# Nanobody substitutions against a DOT1 domain-containing protein

The target is a DOT1 domain-containing protein from Thermodesulforhabdus norvegica, and the sequence may represent just one domain of it. The binder is a 113-residue nanobody (VHH).

Target sequence: MLRSEEFRKIYRYYAELYKIHDEVPYRSTSVGMWAVSRPVSIYYFFQKLNLQGRRLFIDAGSGDGVVVAVASIFTNAVGIEIDPELCTLAAQAYRTLDLANASVICGNYLTLNIYYADTIYIYPDKPFDPLADLLKSKNWSGELWVYGLHFPPRGWTLRATETAGRDRLCVYAI

Starting nanobody: EVQLVESGGGVVQPGGSLRLSCVASRILSRADTMAWYRQTPGNQRDWLATILGNGFKLYADSVKGRFTVSRDNAKNTVYLQMNSLRPEDTALYYCRDETNQYWGQGTLVTVSS

The predicted pose of the binder on its target:
Amino acid sequence: MLRSEEFRKIYRYYAELYKIHDEVPYRSTSVGMWAVSRPVSIYYFFQKLNLQGRRLFIDAGSGDGVVVAVASIFTNAVGIEIDPELCTLAAQAYRTLDLANASVICGNYLTLNIYYADTIYIYPDKPFDPLADLLKSKNWSGELWVYGLHFPPRGWTLRATETAGRDRLCVYAI
Amino acid sequence: EVQLVESGGGVVQPGGSLRLSCVASRILSRADTMAWYRQTPGNQRDWLATILGNGFKLYADSVKGRFTVSRDNAKNTVYLQMNSLRPEDTALYYCRDETNQYWGQGTLVTVSS
Repeated sequence: MLRSEEFRKIYRYYAELYKIHDEVPYRSTSVGMWAVSRPVSIYYFFQKLNLQGRRLFIDAGSGDGVVVAVASIFTNAVGIEIDPELCTLAAQAYRTLDLANASVICGNYLTLNIYYADTIYIYPDKPFDPLADLLKSKNWSGELWVYGLHFPPRGWTLRATETAGRDRLCVYAI
Repeated sequence: EVQLVESGGGVVQPGGSLRLSCVASRILSRADTMAWYRQTPGNQRDWLATILGNGFKLYADSVKGRFTVSRDNAKNTVYLQMNSLRPEDTALYYCRDETNQYWGQGTLVTVSS
């Protein structure tokens, strides 16, 4: 199956889950806001940044699991999510879509050994200094991929910014 | 509903080895993520190891290099091979189905001279 076909299956699943049938920038859901354009932008960014050349992608605070689902098209992808309802929703998606490379761990990413990942992704809604400081303290050698421009990690080197419309994915390294 | 039954716990001397098994009551699919945790009295359960449906493995720093997680989907079984055991490894060991969020009942490991 072509990656674009696998992506369209994932997109349709989440769009139907949230009853999104037209182009609407955002939709309120039982688990928060879901932006219609985000999965498309994420797919574009992951192609552009050569995610298939990576070994392990971790989404820190993976929510409903859509980012992990898209990442699993390219490589091994694990979501870490503390809310058990969101973990259940993500696990059901991966099972229904038969995504062999997608997984979710229900837990706190500050207490799990995420340093095996060569790519850690976060979509922050607030400063995430505990994670950023922890990774620095471990002298972690991977790339930190931060969605959006609002919460840049202090003391990290910005290596690239990818753009798709209004969406941004910023690549940091120590 | 899923039932998880751990076995293989027991008493062992420091430096010894044990192999824990976790048998699931249903067929484990490639999408199912399985994990091992342990718990000492009065404390929260500590994550030890995770194995993805495709066999990819993650370990806590405290057990990396000493413990190995594995799975046999044909037998609906996940294993934890524990080597170079220490007294601080004494705990009740739990299997967890991370995909469906079920816990096993636990198997006791005691490491003492």

The site spans helical residues of the target (P84, E85, C87, T88, A91, R95, Y115, Y116, K138), strand residues (L56, V78, A102 to C106) and loop residues (R55, N76, A100, T111 to N113). Numbering is sequential along each chain and follows no antibody scheme.

All structures and effects here are computed predictions, evaluated at the interface, and none is measured. Each step modifies the reference, meaning the best design so far. The first reference is the starting nanobody, which cannot be placed on the target with confidence.

## 1. Y59D

Y59D exchanges an aromatic ring in CDR2 for a short acid. Without a reliable pose, the tyrosine has no known partners.

The variant scores below the reference and is dropped. Its placement is also uncertain, so contacts cannot explain the difference.

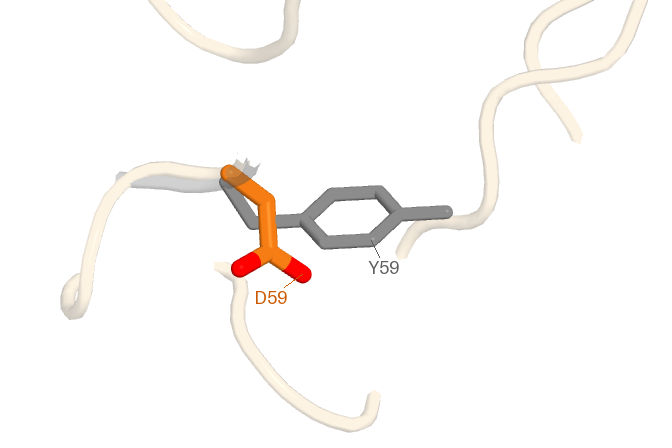
Y59D with the old binder laid onto the new pose, the old side chain gray and the new one orange; target residues, blue in these close-ups, are too distant to be drawn here. The close-ups each come from a single predicted structure, whose polar contacts are dashed; only those that persist from model to model count as bonds in the text.

## 2. F56N

F56N puts a small amide in place of a CDR2 phenylalanine whose contacts are likewise unknown.

The predicted effect is negative, and F56 stays. No trustworthy pose emerges. Losing hydrophobic surface may matter, but no contact supports that reading at this stage.

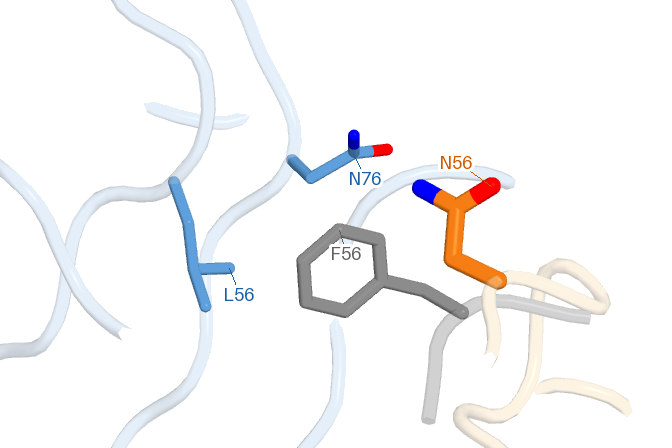
F56N, shown with target L56 and N76.

## 3. A31S

A31S adds a hydroxyl to a CDR1 alanine that has no assignable partner.

Predicted affinity rises, and the variant becomes the reference. The nanobody now has a credible pose, in which S31 hydrogen-bonds to target D98 and rests against target A100. The hydroxyl probably helps locate CDR1 by providing a directional bond with little added bulk.

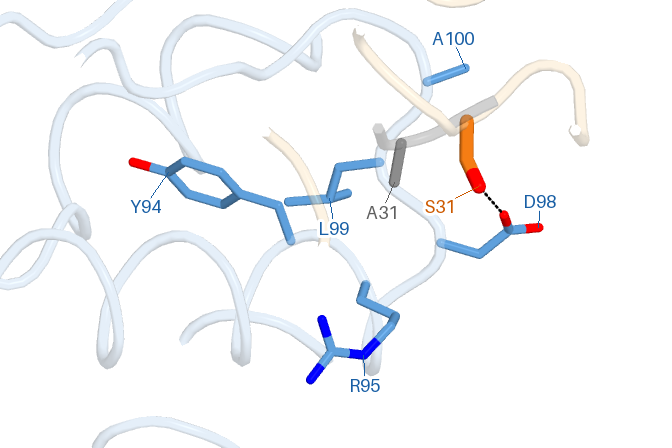
A31S, shown with target Y94, R95, D98, L99 and A100.

## 4. G53W

G53W installs the largest side chain at a CDR2 glycine that only grazes target A100.

The substitution is predicted to be very harmful and is discarded. The pose becomes unreliable again. A plausible inference is that this part of the loop has little room for a side chain, or needs the backbone angles that glycine allows.

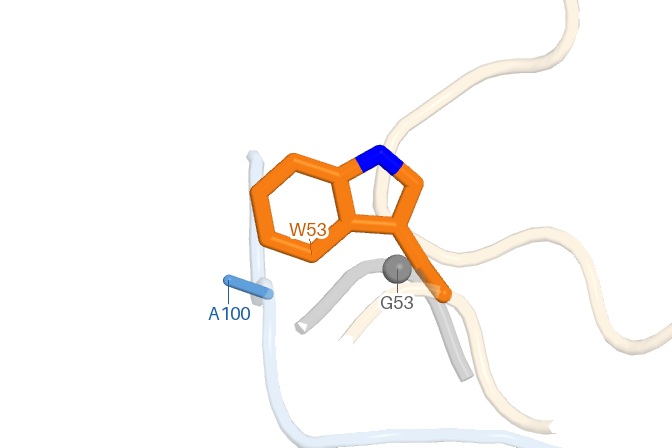
G53W, shown with target A100.

## 5. N54G

N54G removes a CDR2 amide that hydrogen-bonds to target N76 and N101.

This design scores above the reference and replaces it. The backbones of binder G54 and G53 both hydrogen-bond to the backbone of target A100, and framework D61 comes against target N113. Glycine likely lets the loop settle closer, and the main-chain pairing appears to outweigh the lost amide bonds.

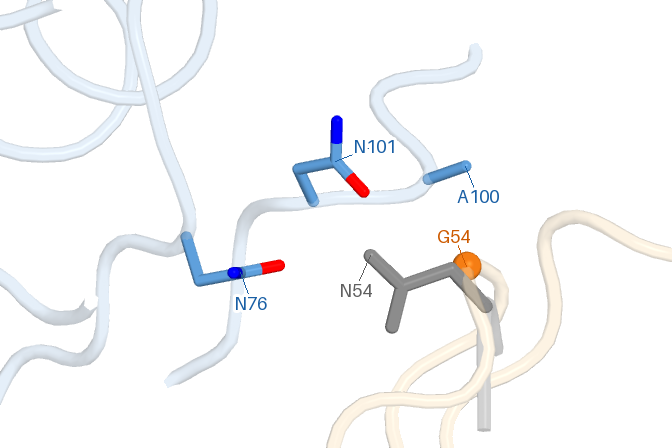
N54G, shown with target N76, A100 and N101.

## 6. E98D

E98D shortens a CDR3 acid by one methylene. The glutamate makes light contact with target A91, S103 and V104.

Predicted affinity falls, so the reference keeps E98. The aspartate only brushes target A91. Elsewhere, binder S31 loses its packing against target A100, and the binder T99 backbone loses a hydrogen bond to target R95. The shorter side chain probably cannot reach the target strand, while still bringing a charge to an uncharged patch.

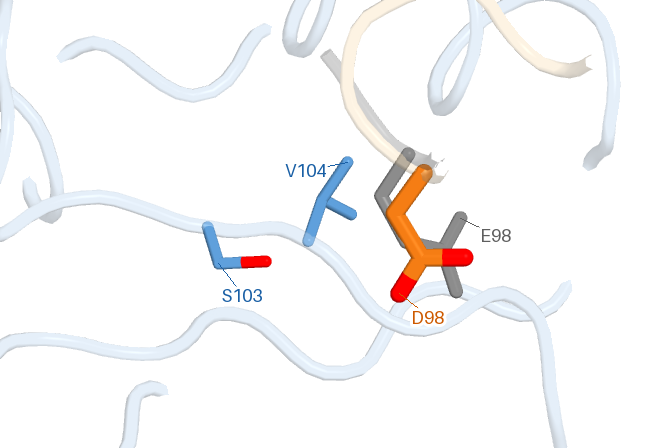
E98D, shown with target S103 and V104.

## 7. T33S + E98Q + N100G

T33S trims a methyl from a CDR1 residue lying against target S103. In CDR3, E98Q neutralizes the acid that skims target A91, S103 and V104, and N100G removes an amide in marginal contact with target R95.

Together they are predicted to be helpful, and all three carry forward. Binder S33 hydrogen-bonds to target S103. Binder Q98 lies against target A91 and S103 and hydrogen-bonds to S103 and the V104 backbone, while binder G100 grazes target T88.

Elsewhere, binder D32 gains a salt bridge with target R95 and binder L52 meets target S103, although binder R26 now approaches the like-charged R95. Binder K64, T99 and Q101 lose their contacts with target Y116, R95 and A91, respectively. Glutamine keeps the reach of glutamate and can donate hydrogen bonds, which may suit an exposed strand, but the gain cannot be assigned to any one substitution.

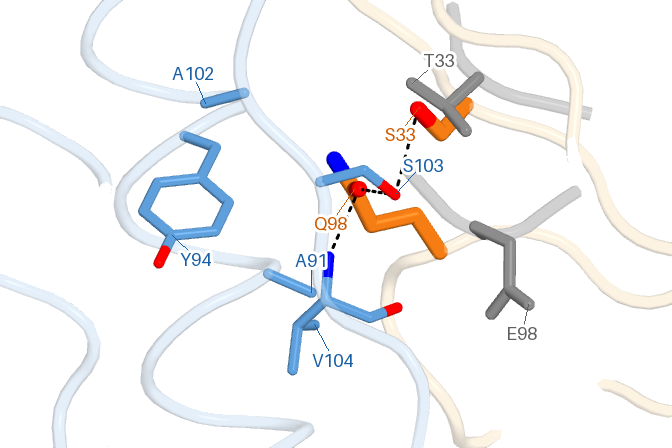
E98Q and T33S, shown with target A91, Y94, A102, S103 and V104.

## 8. L28I

L28I moves the branch point of a CDR1 side chain that has no persistent target contact.

The change is predicted to be harmless, with no clear benefit, and L28 is retained. The isoleucine also finds no steady partner, which probably explains the tolerance. Binder L52 gains contact with target N76 and binder R26 moves away from target R95, with little net effect.

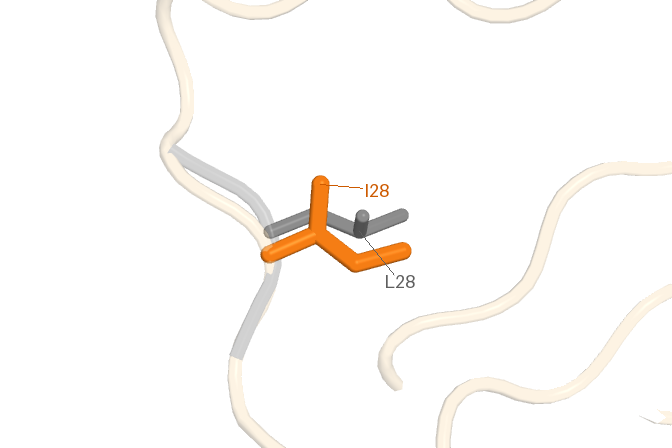
L28I, with no target residue near enough to be drawn.

## 9. L52V

L52V shortens a CDR2 side chain that sits against target N101 and S103.

The predicted effect is positive, making this the new reference. The pose shifts, and V52 now contacts the hydrophobic target residues V78 and I105. Binder T50 also meets I105, framework W47 moves from I105 to target N113, and binder S33 bonds to the target V104 backbone. Binder S31 loses its packing against target D98, and binder G53 its backbone bond to target A100.

The compact valine probably fits the V78 and I105 patch better than leucine fitted its polar neighbors, though the gain may reflect the whole rearrangement.

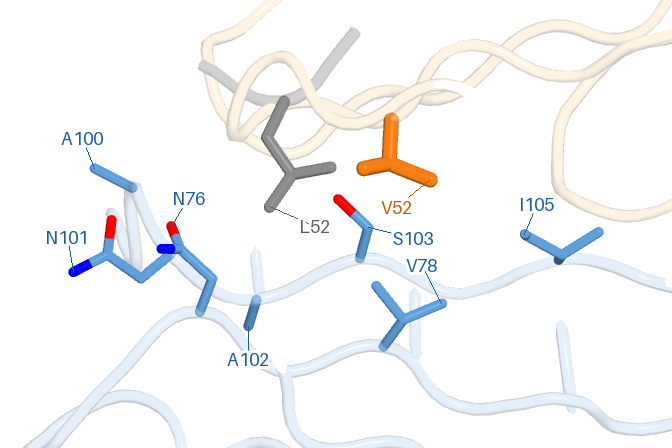
L52V, shown with target N76, V78, A100, N101, A102, S103 and I105.

## 10. T99P

T99P introduces a rigid ring into CDR3, where the threonine lightly contacts target C87, T88, A91 and C106.

The variant scores below the reference and is set aside. Proline does nestle against target A91 and V104, so the contacts alone do not explain the loss. The cost may lie in a constrained backbone or in the missing hydroxyl.

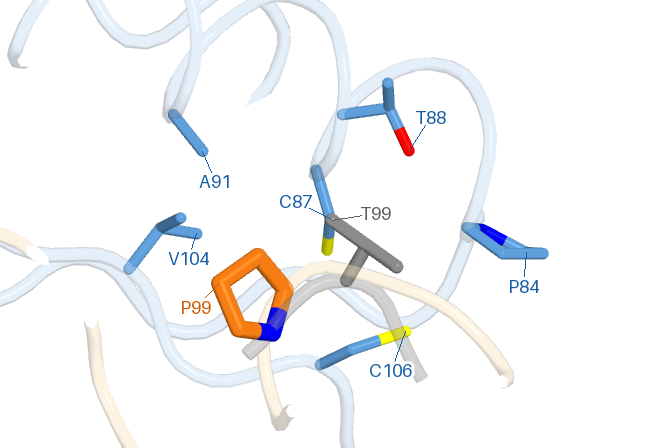
T99P, shown with target P84, C87, T88, A91, V104 and C106.

## 11. R26E + D32Q + T99V

R26E reverses a CDR1 charge lying near target R95, and D32Q neutralizes the acid that forms a salt bridge with that arginine. T99V replaces a hydroxyl with a methyl at the CDR3 position that skims target C87, T88, A91 and C106.

Predicted affinity falls sharply, and none of the three is kept. Binder E26 has no stable partner, and binder Q32 makes only glancing contact with target Y94, L99, A100, A102 and S103. Binder V99 sits against target C87 and A91. The broken salt bridge is a likely contributor, but the three effects cannot be separated.

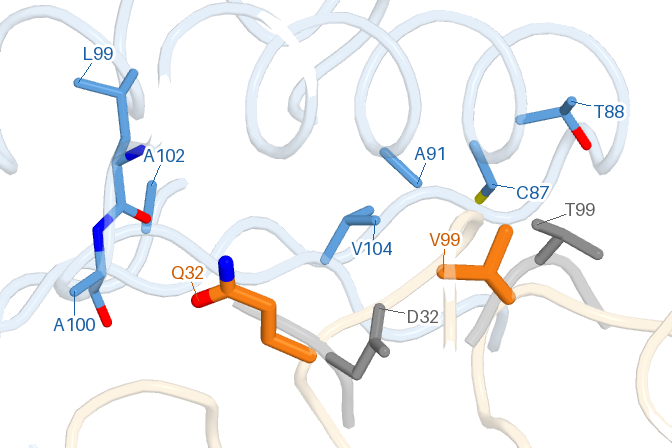
T99V and D32Q, shown with target C87, T88, A91, L99, A100, A102 and V104.

## 12. D32G

D32G, on its own, removes the CDR1 side chain paired with target R95.

It is predicted to be harmful, so D32 remains. The glycine just brushes target S103 and V104. Binder S31 and T99 gain hydrogen bonds to the V104 backbone, and binder R26 leaves the vicinity of R95, but the binder G53 backbone loses its bond to S103. Both variants lacking D32 fare worse, suggesting that the salt bridge matters more than the contacts that replace it.

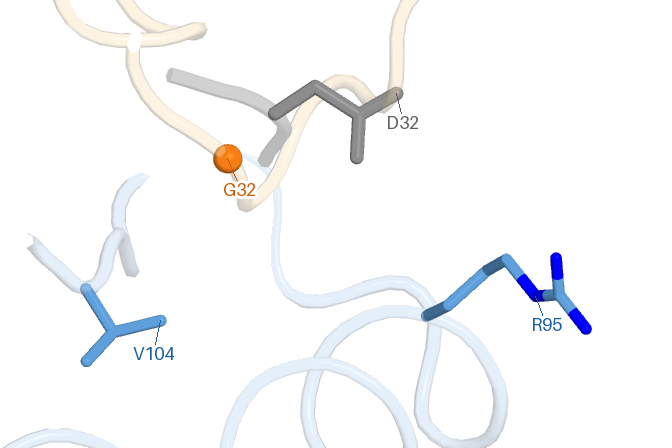
D32G, shown with target R95 and V104.

## 13. S29I

S29I places a branched hydrophobic residue at a CDR1 serine that rests against target R95.

Predicted affinity rises, and I29 enters the reference. The isoleucine itself has no lasting target contact. Instead, the binder L28 backbone hydrogen-bonds to target R95, binder S31 bonds to the target A100 backbone, and binder S33 switches from the target V104 backbone to S103. Binder R26 moves away from R95, and the binder G53 backbone releases S103. The benefit therefore seems indirect, perhaps arising from a better shape for CDR1.

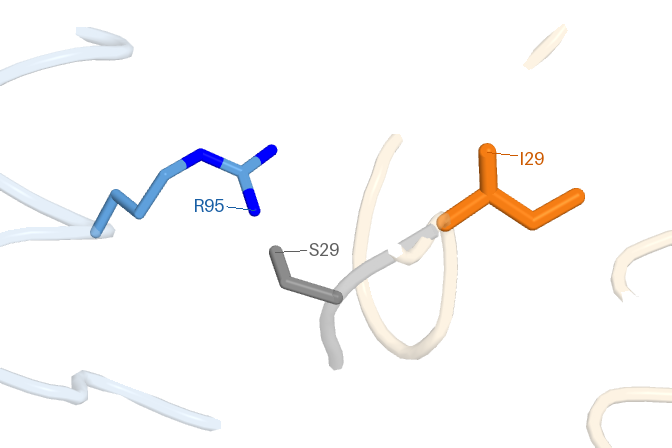
S29I, shown with target R95.

## 14. I27Y

I27Y gives an aromatic ring and a hydroxyl to a CDR1 position whose isoleucine lies against target R95.

The design scores about level with the reference, which keeps I27. Tyrosine preserves the packing and adds a hydrogen bond to R95. That bond may contribute little because it competes with water around a surface arginine.

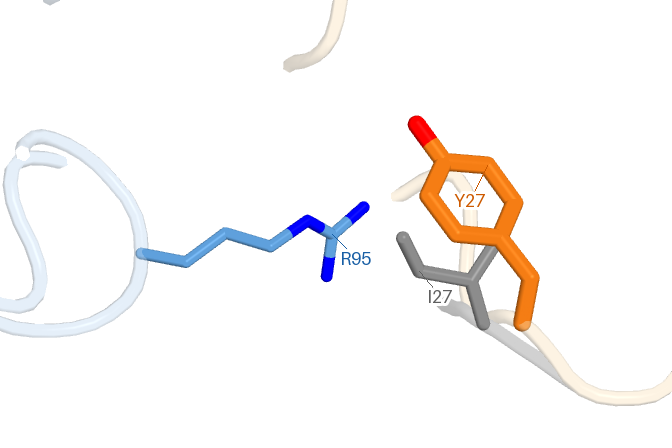
I27Y, shown with target R95.

## 15. G53D

G53D adds a short acid to the CDR2 glycine, which now lightly contacts target N76 and S103.

The predicted effect is strongly negative, and glycine stays. The aspartate makes only slight contact with target A100 and S103. In CDR1, binder L28, S31 and S33 lose their hydrogen bonds to target R95, A100 and S103, respectively, and S33 returns to the target V104 backbone. As with tryptophan, the likely problem is a side chain where close approach or loop geometry favors none.

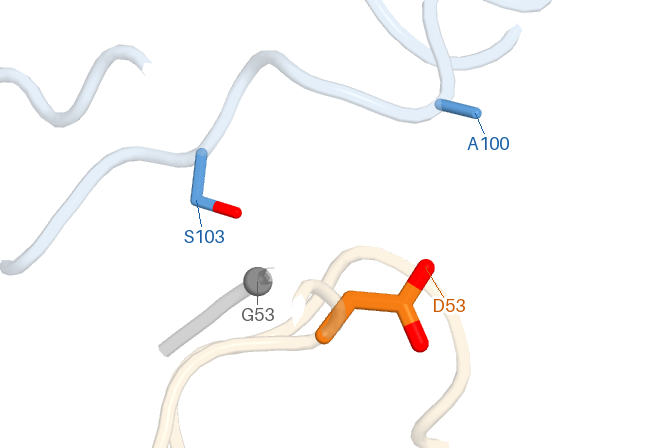
G53D, shown with target A100 and S103.

## 16. L28I + S33N + Y59L

L28I alters the CDR1 residue whose backbone bonds to target R95. S33N enlarges the serine that bonds to target S103 and touches I105. Y59L removes the ring from a CDR2 residue whose backbone bonds to target N113.

The combination scores far below the reference and is rejected. Its pose is too uncertain for contacts to explain the drop. L28I alone was tolerated in an earlier reference, so crowding at position 33 or loss of the tyrosine may be more likely causes, but neither is isolated.

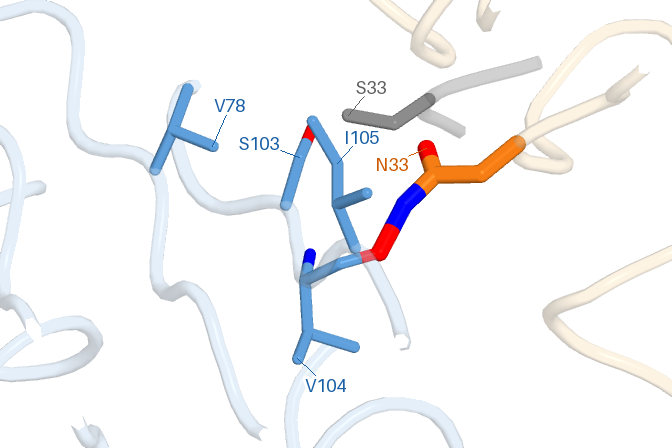
S33N, shown with target V78, S103, V104 and I105.

## The best design

The best design is the reference from step 13, carrying S29I + A31S + T33S + L52V + N54G + E98Q + N100G. It scores far above the start, and its predicted interface is confident.

Final nanobody: EVQLVESGGGVVQPGGSLRLSCVASRILIRSDSMAWYRQTPGNQRDWLATIVGGGFKLYADSVKGRFTVSRDNAKNTVYLQMNSLRPEDTALYYCRDQTGQYWGQGTLVTVSS

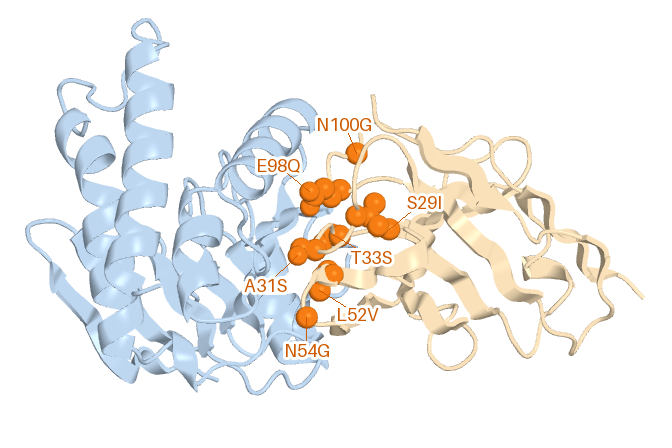
The whole final complex, with the target pale blue, the binder pale orange and side chains that differ from the start as orange spheres.

## What this target wants from a binder

The predictions favor a binder that combines hydrogen bonds and compact hydrophobic packing along the target strand from S103 to C106. Binder S33 bonds to S103, V52 covers target V78 and I105, and T50 adds contact with I105. Binder Q98 and R96 bond to the strand's backbone. A small polar residue at 33 and a long neutral amide at 98 fit this model, although they were introduced together.

Around target R95, the favored arrangement is an acid at binder position 32, isoleucine or tyrosine at 27, and a backbone bond from 28. Serine at 31 bonds to the target A100 backbone, and isoleucine at 29 seems to help indirectly. Glycines are favored at binder positions 53 and 54.

At one edge of the interface, binder T99 and Q101 meet the target helix from P84 to T88. Elsewhere, binder F56 lies against target R55, L56 and N76, L58 against target Y116, and W47 against target T111 to N113. The binder Y59 backbone bonds to N113, and D61 bonds to target N113 and Y115 and forms a salt bridge with K138. Most of these supporting positions were not varied.

The predictions argue against bulk or charge at binder position 53, loss of the acid at 32, aspartate at 98 and proline at 99. With less certainty, they also favor keeping the aromatics at 56 and 59. An added contact does not by itself raise predicted affinity, and on this target several gains come from smaller side chains that appear to let the loops sit better.